The target is a resolvase/invertase-type recombinase catalytic domain-containing protein from Bacillota.

Target sequence: MRTVWLYSRSGRQSLSELSAQMTDLLEEAERRGYIVVGTSQDRHSGNSIHRVGLKLMVGEVRRGNAHIVMVWDLSRLSRDNSTLIRILNFLQDHGAVLVTAGTDLRYELSIRGVELPLRKRAAQKGRDVPW

Starting minibinder: QNPYEGMTPEEKEKEAKEDIRRIKRNLKKIAKKVEKIKELYEEIKKAKNEEEREEKLKELFQTAQRAVLYAVVSLPFAEDLIELFQ

Structure prediction before any mutation:
């Protein structure tokens, strides 16, 4: 049984764009046979102060309640590679898998110059994501 | 502020049609989930043992949950549609 958290983000003010993204994520989760354990979203360009939806996702992954995080593409998580790497390392450290519903994950990572696996020495220091 | 300021009547109509299309698609998915719930209900009544009954009950809950999720994500499309006609 595969549990998924659906996360969407848009910098636009329209709620319909976020809902369209979330609807597409729900459809993809159903097609893949995932059990949706929760959803969250953010309406800002990724400022950490305004990313309550991302914090909810992080919390459920940390608790072991979500084993998959699904987003439409990597930019939904972050347009900043440093932040993206921190999120990816966090997911790996907690045994969670990232899925991109609208894109090929390995291709997106190659374009950004990010390689898998993302193991860093942060686990030695007990470091978590900063949010 | 108002995401509709500066939109032409033609642009508003296009967006309204898209909102309607998305609502209709989600309503169809909800209807399919309701039919599945009806099927599961009959299967639960005919379950031969506790293990089969529990399995069907879990599936019924997941099906109902999915229907609710499609309904919830449809609300902003309806709100957008209402705003376009103000």
């Amino acid at each position: 049984m595969r549990t998924v958290w659906l996360y969407s983000r848009s910098g636009r003010q329209s709620l319909s764009e976020l809902s369209a993204q979330m609807t597409d994520l729900l459809e993809e989760a159903e097609r893949r046979g995932y059990i949706v354990v929760g959803t969250s979203q953010d309406r800002h360009s990724g400022n950490s102060i305004h990313r309550v939806g991302l914090k909810l996702m992080v919390g459920e992954v940390r608790r072991g309640n979500a084993h998959i995080v699904m987003v439409w593409d990597l930019s939904r998580l972050s347009r900043d590679n440093s932040t993206l790497i921190r999120i990816l390392n966090f997911l790996q450290d907690h045994g969670a898998v990232l899925v991109t519903a609208g894109t090929d994950l390995r291709y997106e990572l190659s374009i950004r110059g990010v390689e898998l696996p993302l193991r860093k020495r942060a686990a030695q220091k007990g470091r978590d994501v900063p949010w | 502020q108002n995401p509709y300021e500066g939109m032409t009547p033609e642009e508003k109509e296009k967006e309204a049609k898209e909102d309607i299309r998305r609502i209709k698609r989600n309503l169809k998915k909800i209807a399919k989930k309701v039919e599945k719930i009806k099927e599961l209900y009959e299967e639960i009544k005919k379950a031969k043992n506790e293990e089969e009954r529990e399995e069907k009950l879990k599936e019924l809950f997941q099906t109902a949950q999915r229907a609710v999720l499609y309904a919830v994500v449809s609300l902003p499309f309806a709100e957008d549609l209402i705003e376009l006609f103000q």

All structures and binding effects described here were predicted by computer rather than measured in a lab.

The first step was Glu15→Asp/Lys29→Tyr in the binder's first helix. Glu15 only grazed the target's Ser16, while Lys29 lay against the target's Glu27 and formed a salt bridge with it. The pair was predicted to bind far worse than the start. No reliable complex emerged, so new contacts were unknown. Losing a positive charge opposite a glutamate was a plausible cause, though the two edits could not be separated.

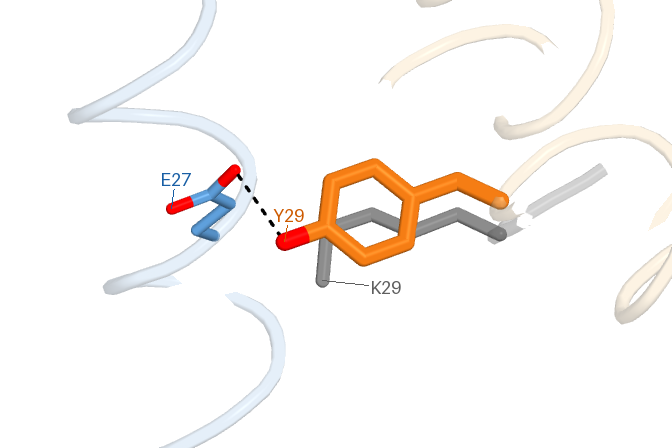
Lys29→Tyr beside target Glu27, with the old side chain in gray, the new one in orange and target residues in blue. Only one of the repeated predictions is pictured each time, with dashes for its possible hydrogen bonds; the description keeps to bonds found in a majority of the models.

Next came Phe77→Tyr in the second helix, where the ring rested on the target's Ser16, Ser19 and Ala20. This was a predicted loss, and the variant's placement was uncertain. The added hydroxyl may have been awkward to accommodate against that shallow stretch of helix.

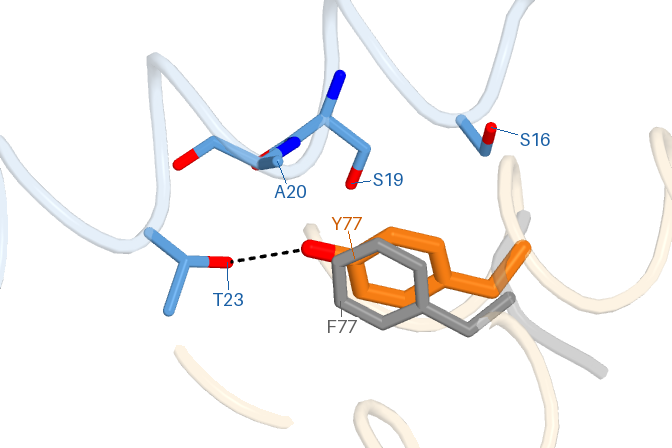
Phe77→Tyr with target Ser16, Ser19, Ala20 and Thr23.

Arg22→Gln/Pro76→Lys replaced an arginine lying against target Ala20 and a proline touching target Leu15 and Ser19. Together the edits were expected to reduce affinity sharply. With no trustworthy pose, I could only guess that a long, charged lysine fitted the proline's space poorly, or that the arginine was missed.

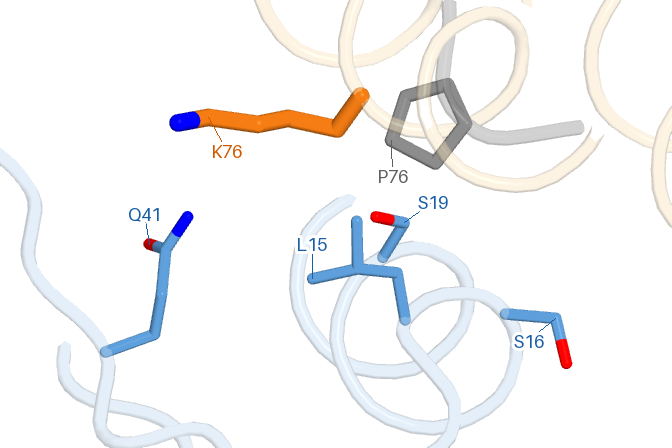
Pro76→Lys with target Leu15, Ser16, Ser19 and Gln41.

Pro76→Ile then changed that same proline alone. The result was a large predicted loss, again without a dependable binding mode. Since both a charged and a hydrophobic replacement had fared badly, limited room near target Leu15 and Ser19 seemed the likeliest explanation.

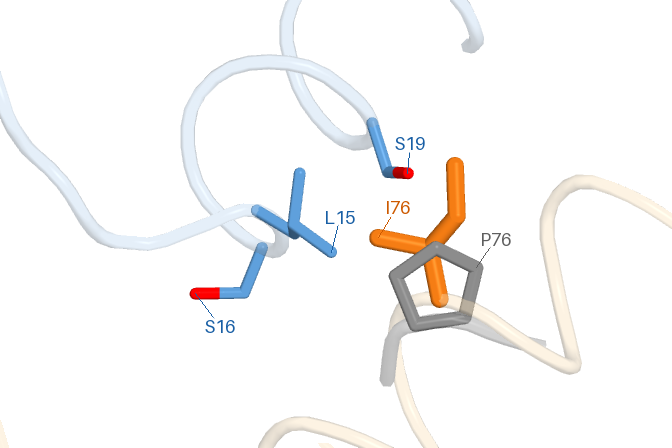
Pro76→Ile, overlaid on the earlier design's pose, with target Leu15, Ser16 and Ser19.

In Asn26→Arg/Tyr70→Leu/Val73→Ile, the old asparagine brushed target Thr23. The tyrosine leaned on target Leu26 and Glu27 and hydrogen-bonded to Glu30, and the valine met target Met22 and Leu26. This variant was predicted to bind much worse and could not be placed with confidence. Leucine could not supply the tyrosine's hydrogen bond, and the other edits added bulk, so any of them might have contributed.

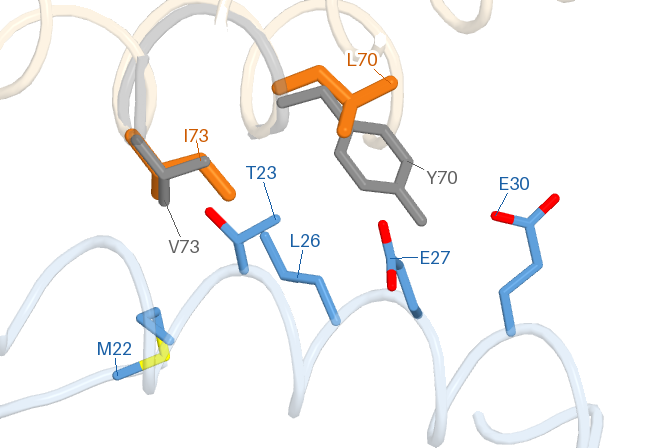
Val73→Ile and Tyr70→Leu, overlaid on the earlier design's pose, with target Met22, Thr23, Leu26, Glu27 and Glu30.

Asp19→Asn altered a first-helix residue that had only marginal contact with target Ser16. It was predicted to bind better and became the current lead. The asparagine stayed just as peripheral, but the binder's Tyr4 and Asp80 gained hydrogen bonds to target Ser14, and Asp80 also reached the Ser16 backbone. Removing a charge may have helped these neighboring groups settle.

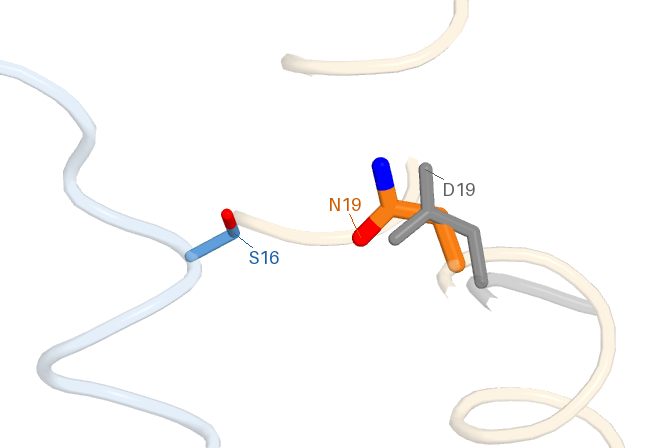
Asp19→Asn near target Ser16.

On that background came Arg66→Ile/Pro76→Gly. The arginine lay along target Glu30, formed a salt bridge with it and hydrogen-bonded to the backbone of target Leu26 and Tyr34, while the proline still met Leu15 and Ser19. The combination was expected to enhance affinity, and both edits were carried forward. Ile66 sat against target Glu30 and Val36, and Gly76 made only faint contact. The binder's Leu69 moved from target Val36 to Thr39 and its Glu79 reached target Leu15, although the Tyr4 bond to target Ser14 and the Arg25 salt bridge to target Asp24 disappeared. Nonpolar contact at 66, extra room at 76, or both may have improved the fit.

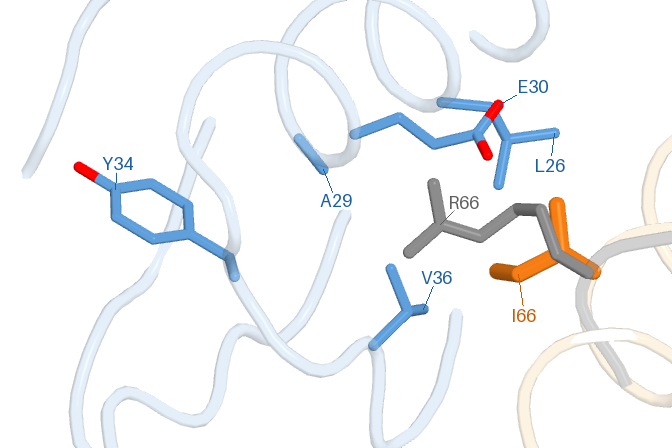
Arg66→Ile with target Leu26, Ala29, Glu30, Tyr34 and Val36.

Gln1→Asn/Leu69→Gly combined a terminal residue that skimmed target Gln13 with a leucine seated on target Leu26 and Thr39. A large predicted loss followed relative to the current lead. Asn1 had no lasting contact, and Gly69 hardly reached Leu26. Stripping away the leucine probably mattered more, as it removed hydrophobic contact and put a flexible residue in a helix.

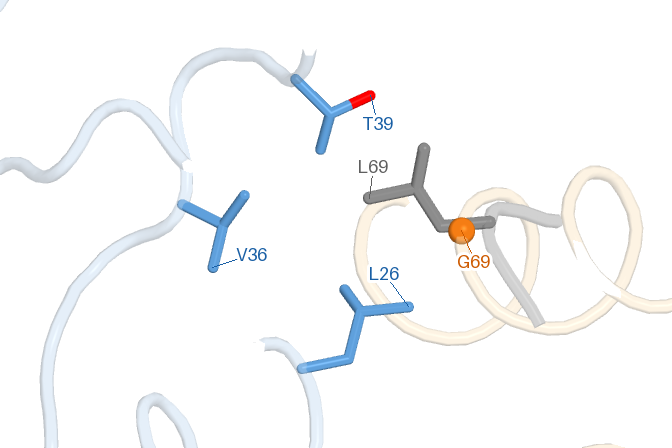
Leu69→Gly with target Leu26, Val36 and Thr39.

The next step, Arg22→Gln/Phe77→Asp, replaced an arginine now only just touching target Ala20, along with the ring over target Ser16, Ser19 and Ala20. The design was predicted to bind far worse. Its pose shifted, with Gln22 hydrogen-bonding to target Ser19 and Thr23 and Asp77 to Ser19, while the binder's Leu69, Tyr70 and Val73 each lost some contact. New polar bonds apparently did not make up for the missing ring and the displaced helix.

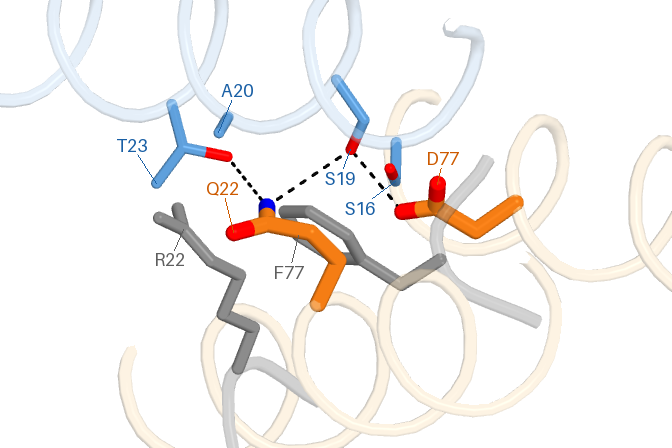
Arg22→Gln and Phe77→Asp with target Ser16, Ser19, Ala20 and Thr23.

Phe77→Tyr was then tried on the current lead, where the phenylalanine covered the same patch as before. It was again expected to reduce affinity. This time the ring visibly kept its contacts and added hydrogen bonds to target Thr23 and the backbone of Ser19 and Ala20. The contacts did not explain the loss, though burying a hydroxyl can cost more than its bonds return.

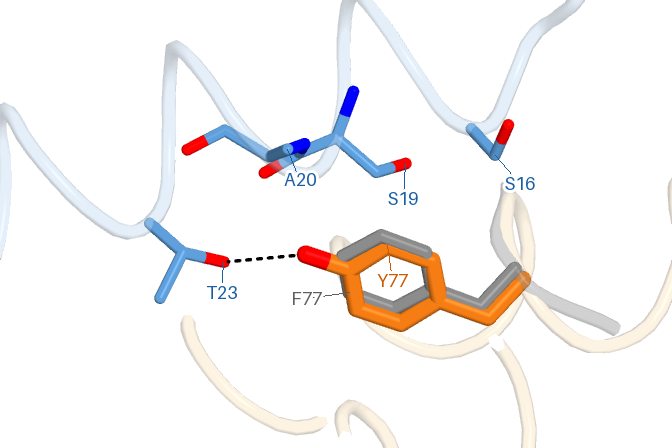
Phe77→Tyr with target Ser16, Ser19, Ala20 and Thr23.

Asn26→Tyr/Phe77→Trp enlarged both that ring and an asparagine that by now hydrogen-bonded to target Thr23. The prediction was for much worse binding, with no credible complex. Either bulky aromatic could have crowded the target's helix.

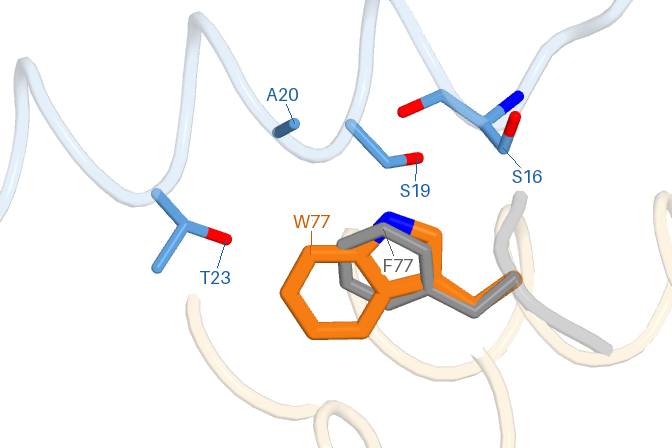
Phe77→Trp, overlaid on the earlier design's pose, with target Ser16, Ser19, Ala20 and Thr23.

Phe77→Glu put a flexible acid in place of the ring on target Ser16, Ser19 and Ala20. This single edit gave a large predicted loss and left the pose unresolved. Taken with the other replacements, it suggested that the patch suited a flat, nonpolar group of phenylalanine's size.

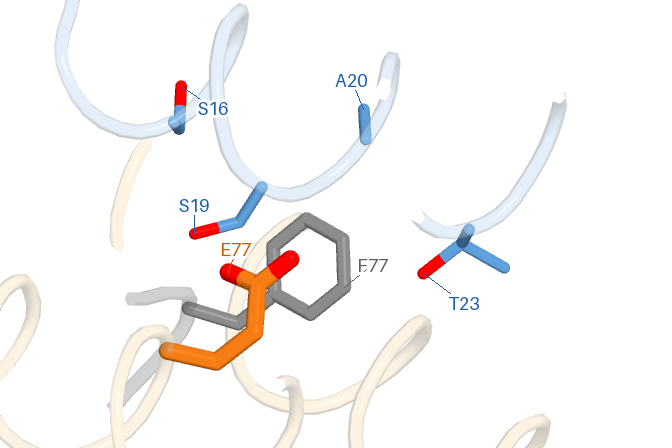
Phe77→Glu with target Ser16, Ser19, Ala20 and Thr23.

Leu69→Val/Glu79→Met changed the leucine on target Leu26 and Thr39 and the glutamate on target Leu15. Affinity was expected to fall steeply. Both new residues kept those partners, but the binder's Ile66 lost contact with target Glu30, and its Tyr70 lost both Glu27 and the hydrogen bond to Glu30. The shorter, branched valine may have changed how the helix sat, although the methionine could not be excluded.

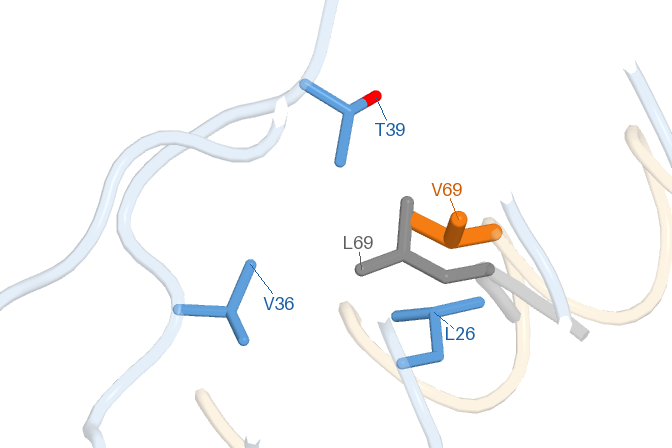
Leu69→Val with target Leu26, Val36 and Thr39.

With Arg22→Leu/Ile66→Val, the residues replaced were the arginine at the edge of target Ala20 and the isoleucine against target Glu30 and Val36. This pair was predicted to bind far worse. Leu22 remained marginal, while Val66 lost Val36 and scarcely met Glu30. The binder's Tyr4 and Arg25 regained their earlier polar contacts, which seemingly did not offset the shorter reach at 66 or the lost charge at 22.

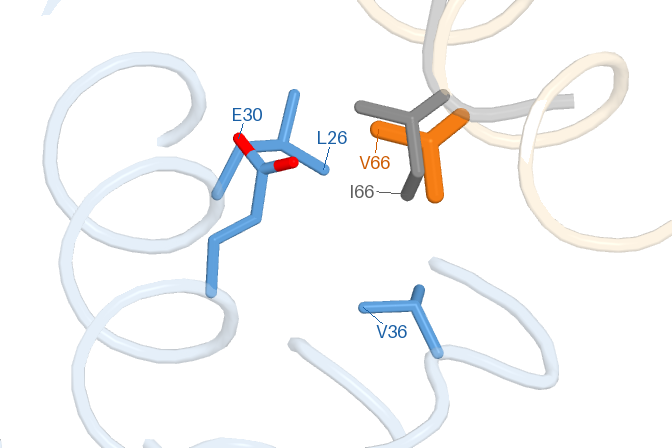
Ile66→Val with target Leu26, Glu30 and Val36.

Tyr70→Arg exchanged a ring that spanned target Leu26, Glu27 and Glu30 and hydrogen-bonded to Glu30. It produced a large predicted loss, and no reliable pose was found. Although arginine could in principle pair with the glutamates, the site seemed to need the tyrosine's combination of a broad ring and a hydroxyl.

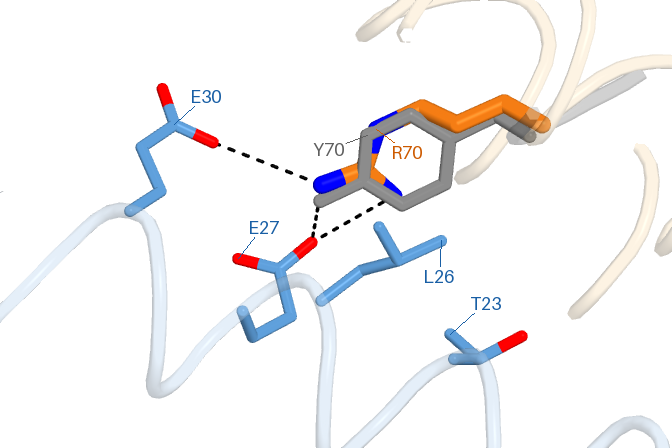
Tyr70→Arg with target Thr23, Leu26, Glu27 and Glu30.

Gln65→Asn/Val73→Ala/Asp80→Glu ran along the second helix. The glutamine had no consistent partner, and the valine touched target Ser19, Met22 and Leu26, with a backbone hydrogen bond to Ser19. The aspartate lay against target Ser16 and hydrogen-bonded to it and Ser14. The result was a predicted gain, and this design became the current lead. Asn65 hydrogen-bonded to the target's Val36 backbone, Ala73 kept only the backbone bond, and Glu80 preserved the aspartate's contacts while adding a bond to the Ser16 backbone. A smaller central residue may have let the polar groups on either side engage, but no edit was tested alone.

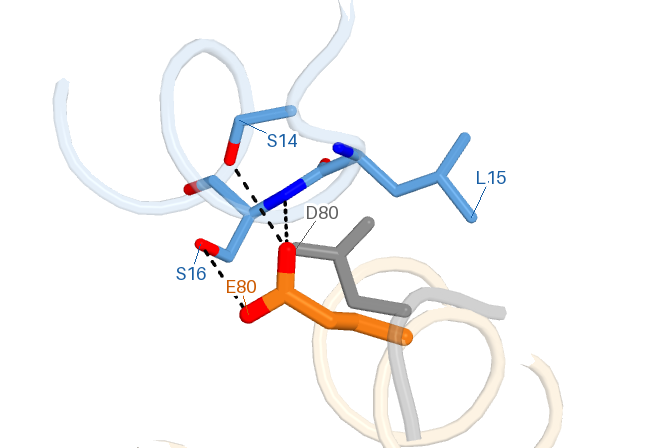
Asp80→Glu with target Ser14, Leu15 and Ser16.

Asn19→Lys revisited the binder position at the fringe of target Ser16. It was predicted to bind worse and was not kept. The lysine made the same glancing contact, so the contacts offered no explanation. Since asparagine had also outperformed aspartate, a neutral side chain may suit this spot better than either charge.

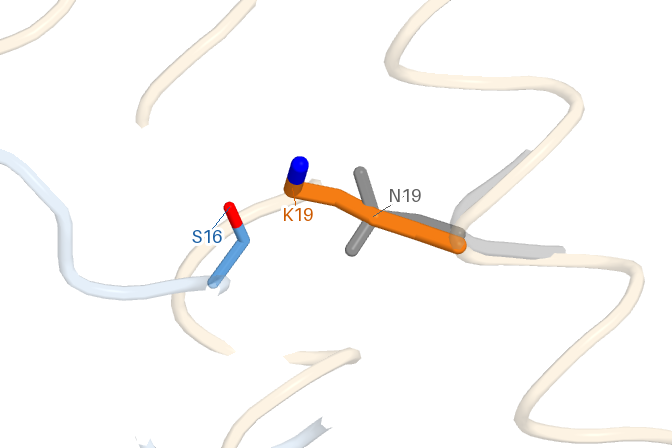
Asn19→Lys near target Ser16.

The best design overall carried Asp19→Asn/Gln65→Asn/Arg66→Ile/Val73→Ala/Pro76→Gly/Asp80→Glu. It was predicted to bind far better than the start, with a confidently modelled interface.

Final sequence: QNPYEGMTPEEKEKEAKENIRRIKRNLKKIAKKVEKIKELYEEIKKAKNEEEREEKLKELFQTANIAVLYAVASLGFAEELIELFQ

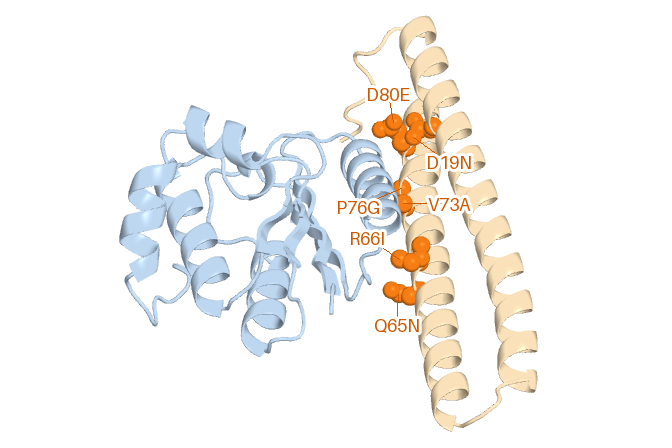
The final complex, with the target in pale blue, the binder in pale orange and side chains that differ from the start as orange spheres.

For this target, the predictions favored a binder whose second helix carried most of the interface. Phe77 over target Ser16, Ser19 and Ala20 and Tyr70 across target Leu26, Glu27 and Glu30 had the clearest support, since changing either alone gave a predicted loss. Evidence from combined edits favored Ile66 against target Val36, Leu69 against target Leu26 and Thr39, and small residues at binder positions 73 and 76.

Around that core, the best model used Asn65 to bond with the target's Val36 backbone, Glu80 with target Ser14 and Ser16, and Asn26 with target Thr23. The binder's Arg22, Arg25, Lys29 and Lys33 faced the acidic row of target Asp24, Glu27 and Glu30, and neutral asparagine was preferred at binder position 19. The predictions argued against bulk at 76, shorter side chains at 66 or 69, and trading either aromatic anchor for a charge or extra hydrogen bonds.